Designing a Minibinder for Chorismate Mutase

Our starting design is a helical minibinder of 89 residues that rests its third and fourth helices against chorismate mutase from Actinomycetota. Every structure and binding outcome here is a computed prediction, and none has been measured.

Target: MSVPPEVCRLRAELTELDERLVEAVNRRLELVLELRHVKEAHGLGFLDPAREEWLRSHLETVNRGPLSADGVRELLAEVLALTKREVGRTSL

Starting design: PSLEEILEDIEGDPKLQEMVKEMEELVKAGKVEAAEEKLNEILMFVFKKFQKYVAKAESREEKIAILKLPGAAMNEFDIYFLELIKENQ

Predicted starting complex, target first:
């Protein structure tokens, strides 16, 4: 094999990390679906703009890098957008 | 200021107390949708008050500590609102 052993190790670590990343997003989606269900049972709307702004500020503040502050904002925006699309797809 | 002083300043804010009373009156009147809109205004007001303290904080650790408070406060308001809705069914 022409691939260096250290490349193989890093690829394995990235695969494992990517699996945990997807699992974290799935767990987040489960919590969001449960929250939506509870809110719908009480006739409440799903939007929570103050909490989304708080979450953005909090994640930017706790972030230690190497991801930039702009990177944190982009990541959160994509997770929120994806979550809203997936919640719409799983609407029963 | 200490975290306790920040909490006291926000909890004692007359504007917040007025908004909470308005929300309570809307719930009692059966105006659930309007009451939820008032709750959203309350949550945003609370977050913005905490943000003023975050901006004044000198260290990252202080900012993190302050930012944990609005998350907990929003949870308390959400719980209180749900209890109000339940009590006025």
């Amino acid at each position: 094999m022409s691939v260096p052993p250290e490349v193989c190790r890093l690829r394995a670590e990235l695969t494992e990390l990517d699996e945990r990343l997807v699992e974290a997003v799935n767990r987040r989606l489960e919590l969001v679906l449960e929250l939506r269900h509870v809110k719908e049972a009480h006739g409440l709307g799903f939007l929570d703009p103050a909490r989304e702004e708080w979450l953005r500020s909090h994640l930017e503040t706790v972030n230690r890098g190497p991801l930039s502050a702009d990177g944190v904002r982009e990541l959160l925006a994509e997770v929120l957008a994806l979550t809203k699309r997936e919640v719409g797809r799983t609407s029963l | 200021p200490s975290l306790e002083e920040i909490l006291e300043d926000i909890e004692g804010d007359p504007k917040l107390q007025e908004m909470v009373k308005e929300m309570e009156e809307l719930v009692k009147a059966g105006k659930v949708e309007a009451a939820e809109e008032k709750l959203n205004e309350i949550l945003m007001f609370v977050f913005k008050k905490f943000q003023k303290y975050v901006a004044k904080a000198e260290s990252r650790e202080e900012k993190i500590a302050i930012l944990k408070l609005p998350g907990a406060a929003m949870n308390e308001f959400d719980i209180y609102f749900l209890e109000l809705i339940k009590e006025n069914q």

The binder covers a target loop around Leu44 and the helix after it. Binder Met44 and Phe47 lie on that helix, Met74 touches target Trp54, and Asn75 and Asp78 meet target Arg51. From here on, residues are the binder's unless marked as the target's. Each candidate is built from the incumbent, the best design so far, and compared with it.

Are Glu36Gln and Asn40Gln likely to strengthen binding? Glu36 touches target Leu44 and hydrogen-bonds to the target's Gly45 backbone, while Asn40 grazes target Leu47. Prediction: yes, likely, and this becomes the incumbent. Gln36 makes only light contact, but Gln40 reaches target Pro49. Its extra length may help, though the two substitutions share the result.

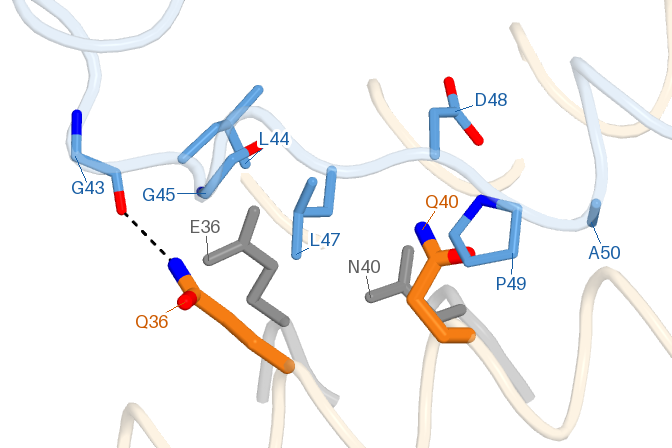
Glu36Gln and Asn40Gln by target Leu44 and Pro49, with old side chains gray, new ones orange and target residues blue. Only one of the repeated predictions is pictured each time, with dashes for its possible hydrogen bonds; some don't hold up in repeat predictions, and the text doesn't count them.

Is the binder worse after Glu8Ala, Leu82Tyr and Ile85Leu? Only Leu82 has steady contacts, with target His42 and Leu44. Prediction: no, it binds about the same, so the incumbent stays. Tyr82 hydrogen-bonds to target His42 but leaves target Leu44, which Leu85 only brushes, perhaps an even trade.

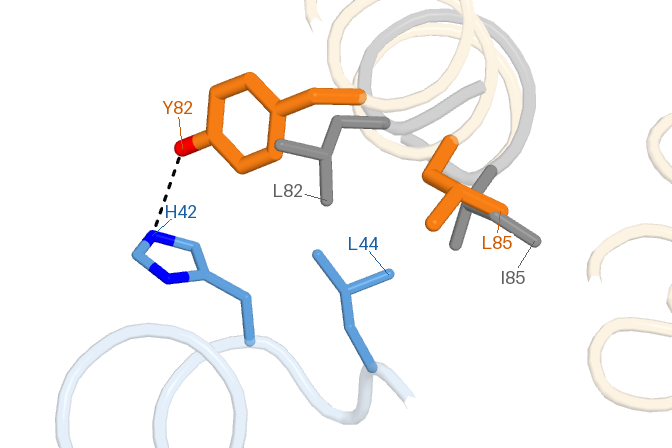
Leu82Tyr and Ile85Leu by target His42 and Leu44.

How does a candidate with Gln36Ser, Gln40Met, Ile64His and Leu82Trp compare? The old residues respectively skim the target loop and touch target Pro49, Val62, and His42 with Leu44. Prediction: it probably underperforms. Met40 shifts to target Asp48, a poor partner for a nonpolar chain, and Lys63 loses target Thr61. No single cause is isolated.

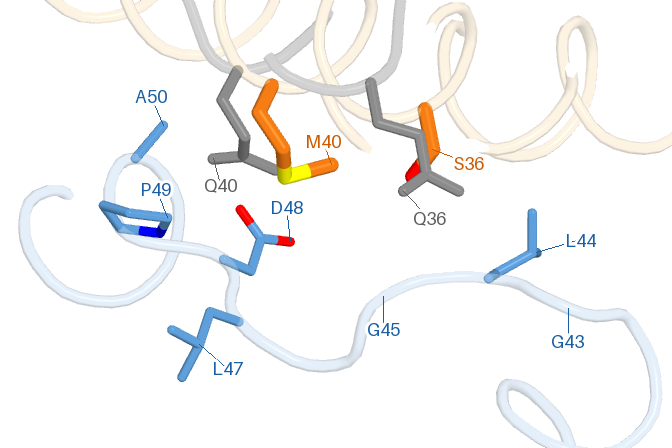
Gln40Met and Gln36Ser along target Gly43 to Ala50.

Is Gln40Glu likely to strengthen binding, given that Gln40 rests on target Pro49? Prediction: no, it is probably neutral, and we keep glutamine. The similarly shaped Glu40 holds that contact, and its charge near target Asp48 seems to cost little.

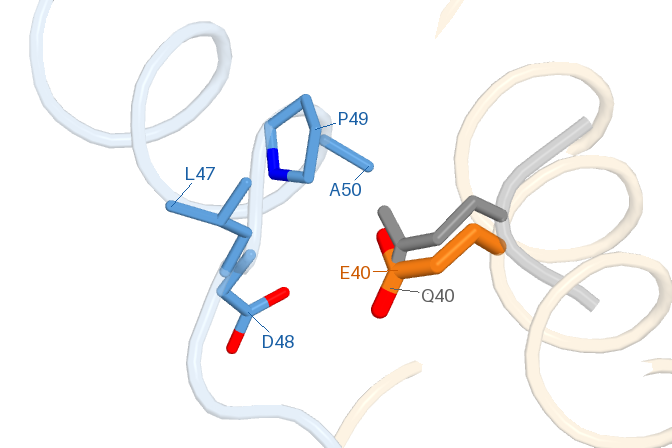
Gln40Glu by target Asp48 and Pro49.

Does Phe81Arg, replacing a ring that lies against target Leu44, make a worse binder? Prediction: yes, it binds worse. Arg81 still touches the leucine, but Asp78 loses its salt bridge to target Arg51. A charged group probably suits this greasy spot less well.

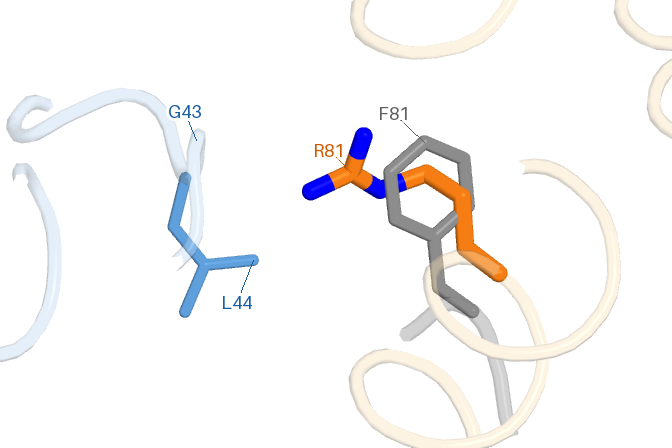
Phe81Arg by target Gly43 and Leu44.

How does Lys63Phe affect the binder, where Lys63 leans on target Thr61? Prediction: it probably underperforms the incumbent. Phe63 keeps that contact and Gln40 gains hydrogen bonds, but Met44, Leu67 and Leu82 each lose a packing partner. The rigid ring may shift the whole binder.

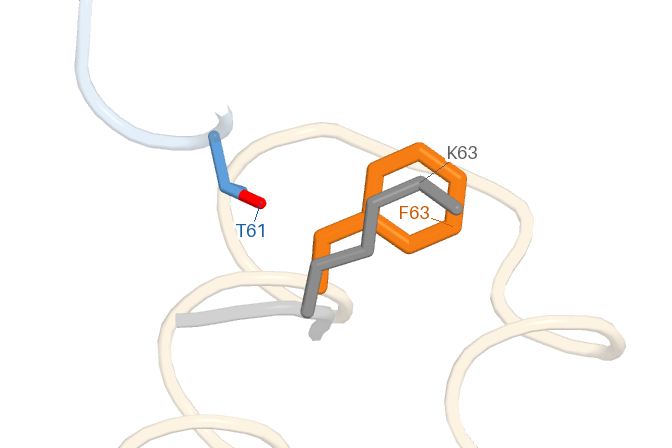
Lys63Phe by target Thr61.

Are Leu67Glu, Met74His and Leu82Tyr likely to strengthen binding? Leu67 covers target Ser57 and Thr61, Met74 target Ala50 and Arg51, and Leu82 target His42 and Leu44. Prediction: no, they probably weaken it. The new residues hydrogen-bond to target Ser57, Asp48 and His42 respectively, while Asn75 lets go of target Arg51. Polar groups must shed water to bind, so the new bonds may not repay the lost nonpolar packing.

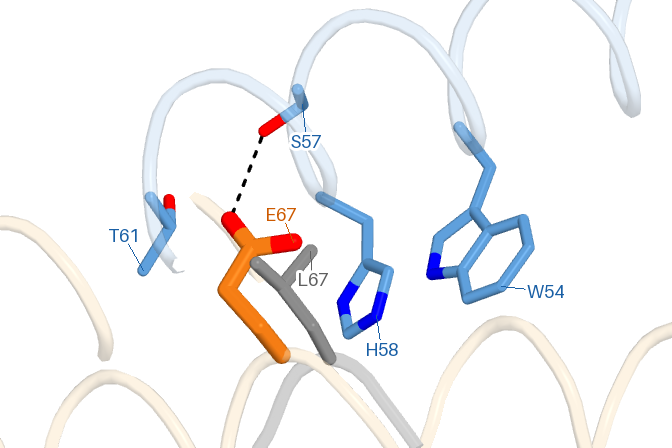
Leu67Glu by target Trp54, Ser57 and Thr61.

Is the binder worse after Leu43Val, Ile64Val and Phe81Leu? Leu43 grazes target Asp48 and Ala50, Ile64 touches target Val62, and Phe81 meets target Leu44. Prediction: yes, it binds worse. Val43 settles on target Ala50 and Val64 keeps its partner, but Leu81 loses steady contact and the Asp78 salt bridge disappears again. Shortening position 81 is a plausible cause.

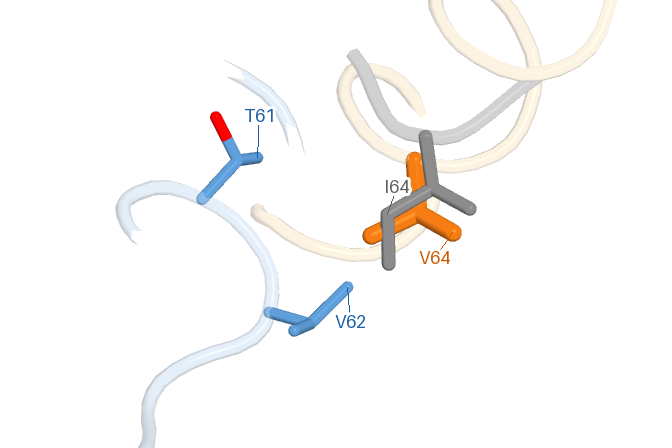
Ile64Val by target Thr61 and Val62.

What do Gln51Lys, Met74Lys, Asn75His and Phe81Lys do? Gln51 hydrogen-bonds to target Ser57, Met74 and Asn75 meet target Arg51, and Phe81 touches target Leu44. Prediction: the candidate probably falls far below the incumbent. No reliable bound arrangement emerges, so we can only infer that lysines at two nonpolar contacts, one beside an arginine, are costly.

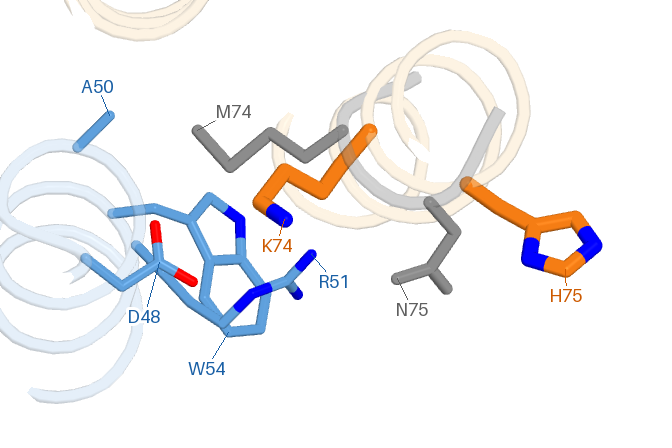
Met74Lys and Asn75His laid onto the earlier design's pose, by target Arg51 and Trp54.

Are Gln40Phe, Met44Trp and Asn75Gln likely to strengthen binding? Gln40 touches target Pro49, Met44 spans target Pro49, Ala50 and Glu53, and Asn75 bonds to target Arg51. Prediction: no, they probably weaken it greatly. The binder's placement becomes uncertain, perhaps because two large rings crowd the start of the target helix.

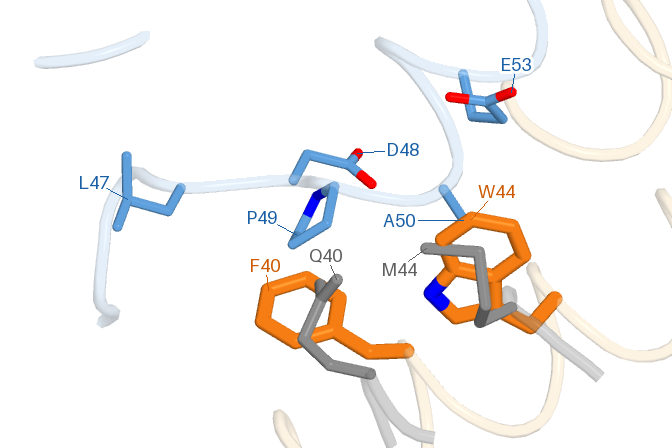
Met44Trp and Gln40Phe by target Pro49, Ala50 and Glu53.

Does Glu33Leu, at a position with no steady target contact, make a worse binder? Prediction: no, it binds better and becomes the incumbent. Leu33 takes up a contact with target Leu44 as Leu82 gives one up, and burying leucine against leucine probably helps. Gln40 also hydrogen-bonds to target Asp48 and the Ala50 backbone, but it did so in weaker candidates too.

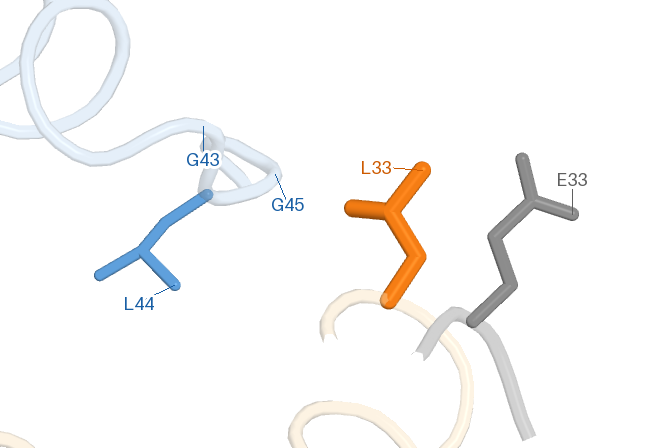
Glu33Leu by target Gly43, Leu44 and Gly45.

How do Gln36Met, Leu43Ala and Arg60Lys fare? In this incumbent, Gln36 bonds to the target's Gly45 backbone, Leu43 grazes target Asp48 and Ala50, and Arg60 bonds to the target's Thr61 and Val62 backbone. Prediction: they probably underperform by a wide margin. Lys60 still finds backbone partners, but Met36 loses its hydrogen bond, Leu33 leaves target Leu44 and Gln40 leaves target Asp48. The grip on the loop seems to loosen.

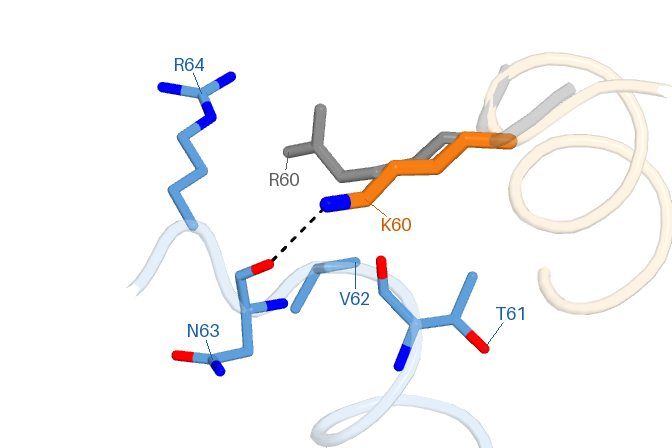
Arg60Lys along target Thr61 to Arg64.

Is Asn75Asp likely to strengthen binding, where Asn75 hydrogen-bonds to target Arg51? Prediction: no, it is probably neutral, and asparagine stays. Asp75 forms a salt bridge, but the cost of pulling a charge from water may cancel the gain.

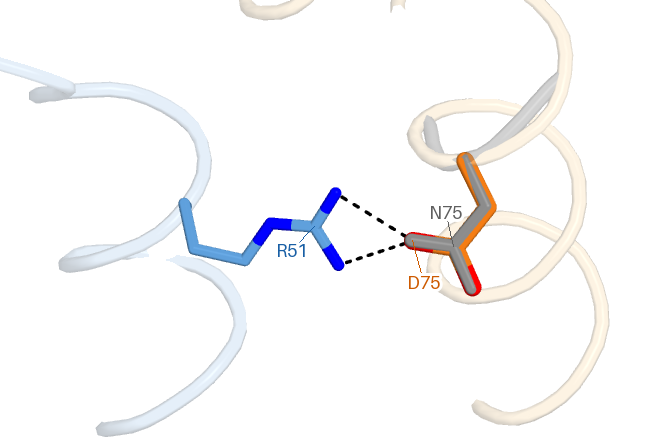
Asn75Asp by target Arg51.

Is the binder worse after Leu43His, Met74Ile, Asn75His and Leu82Ile? Leu43 skims target Asp48 and Ala50, Met74 spans target Ala50, Arg51 and Trp54, Asn75 bonds to target Arg51, and Leu82 touches target His42. Prediction: yes, it binds worse. His43 bonds to target Asp48 and Ile82 adds target Leu44, but positions 74 and 75 both disengage, as does Leu33. Those losses probably outweigh the gains.

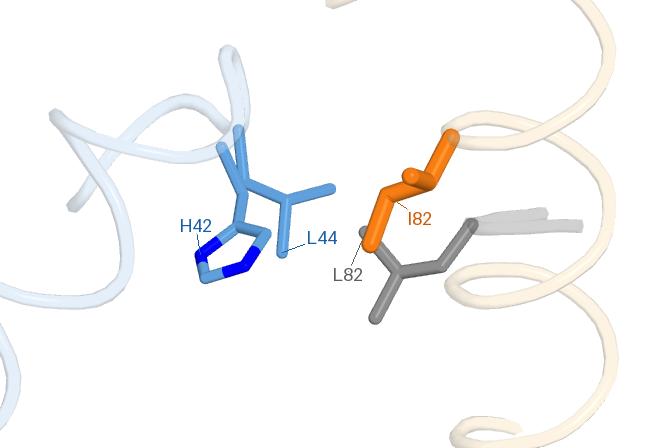
Leu82Ile by target His42 and Leu44.

How does a candidate with Ile79Ala, Leu82Tyr and Lys86Glu compare? Of these, only Leu82 touches the target steadily, at its His42. Prediction: it probably outperforms the incumbent, and replaces it. Tyr82 covers target His42 and Leu44, Glu86 hydrogen-bonds to that histidine, and Val32 joins in on that leucine. Fuller enclosure of the loop may explain it, though tyrosine brought no gain in earlier combinations.

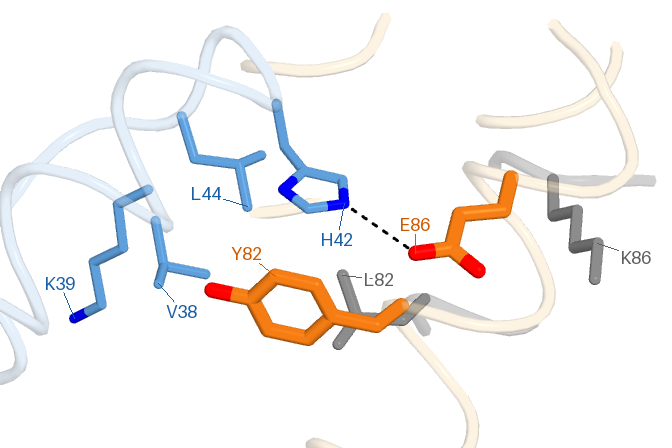
Leu82Tyr and Lys86Glu by target Lys39, His42 and Leu44.

Are Gln51Lys, Leu69Gln, Pro70Ala and Ile85Leu likely to strengthen binding? Gln51 bonds to target Ser57, Leu69 has no steady partner, Pro70 touches target Trp54, and Ile85 now meets target Leu44. Prediction: yes, likely, giving a new incumbent. Leu85 reaches both target His42 and Leu44, while Lys51 and Ala70 make only faint contact and Glu86 loses its bond. The contacts hardly explain the gain; removing a proline may steady the helix.

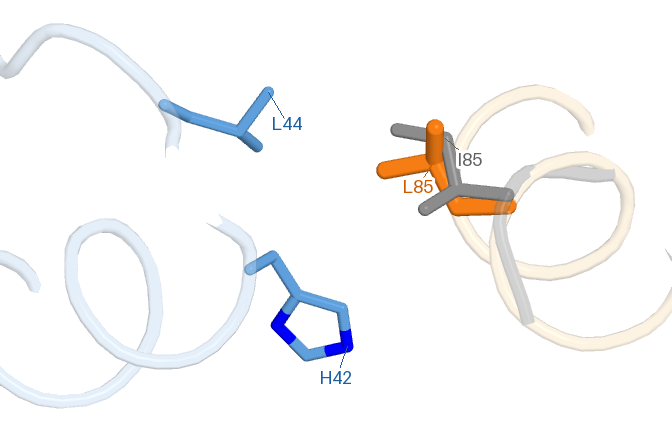
Ile85Leu by target His42 and Leu44.

Do Ile10Val and Asn75Asp make a worse binder? Ile10 has no steady target contact, and Asn75 bonds to target Arg51. Prediction: no, it binds about the same, and the incumbent stands. Val10 stays out of the interface, and the Asp75 salt bridge again seems worth no more than the hydrogen bond.

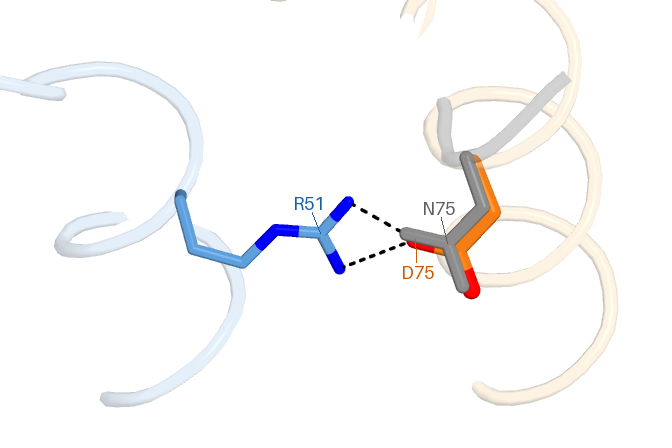
Asn75Asp beside target Arg51.

How do Lys63Glu, Leu67Ile and Leu85His affect the binder? Lys63 touches target Thr61, Leu67 target Ser57 and Thr61, and Leu85 target His42 and Leu44. Prediction: they probably underperform. Glu63 nearly loses its contact, Ile67 trades target Ser57 for Trp54 and His58, and His85 adds a bond to the target's His42 backbone. A poorer fit on the helix or added polarity by the loop could be responsible.

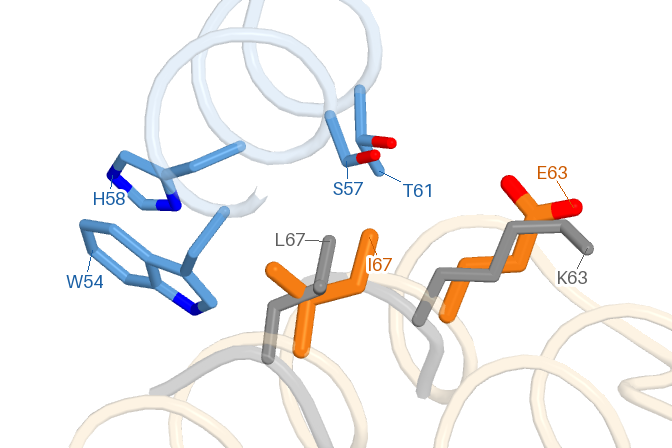
Leu67Ile and Lys63Glu by target Trp54, Ser57, His58 and Thr61.

The best design overall carries Glu33Leu, Glu36Gln, Asn40Gln, Gln51Lys, Leu69Gln, Pro70Ala, Ile79Ala, Leu82Tyr, Ile85Leu and Lys86Glu. It is predicted to bind far better than the start, with a confidently modelled interface.

Final design: PSLEEILEDIEGDPKLQEMVKEMEELVKAGKVLAAQEKLQEILMFVFKKFKKYVAKAESREEKIAILKQAGAAMNEFDAYFYELLEENQ

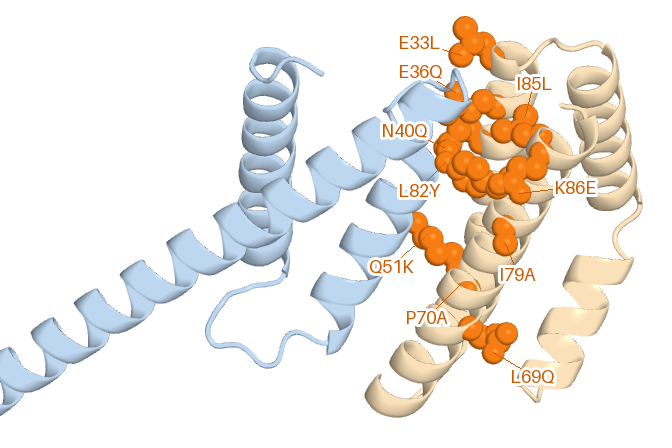
The final complex, with the target pale blue, the binder pale orange and side chains that differ from the start as orange spheres.

So what does this target want? The predictions favor surrounding its Leu44 with nonpolar and aromatic side chains, here Val32, Leu33, Phe81, Tyr82 and Leu85, the last two also covering its His42. Of the gains, only Leu33 was tested alone. Glutamines at 36 and 40 supply hydrogen bonds along the same loop.

On the target helix, the favored designs keep nonpolar Leu43, Met44, Phe47, Ile64, Leu67 and Met74, with the long chains of Arg60 and Lys63 at target Thr61. Position 75 takes asparagine or aspartate about equally well opposite target Arg51. The predictions argue against a positive charge at 81 or phenylalanine at 63 and, less directly, against bulky rings at 40 and 44 or giving up packing at 67 and 74 for extra hydrogen bonds.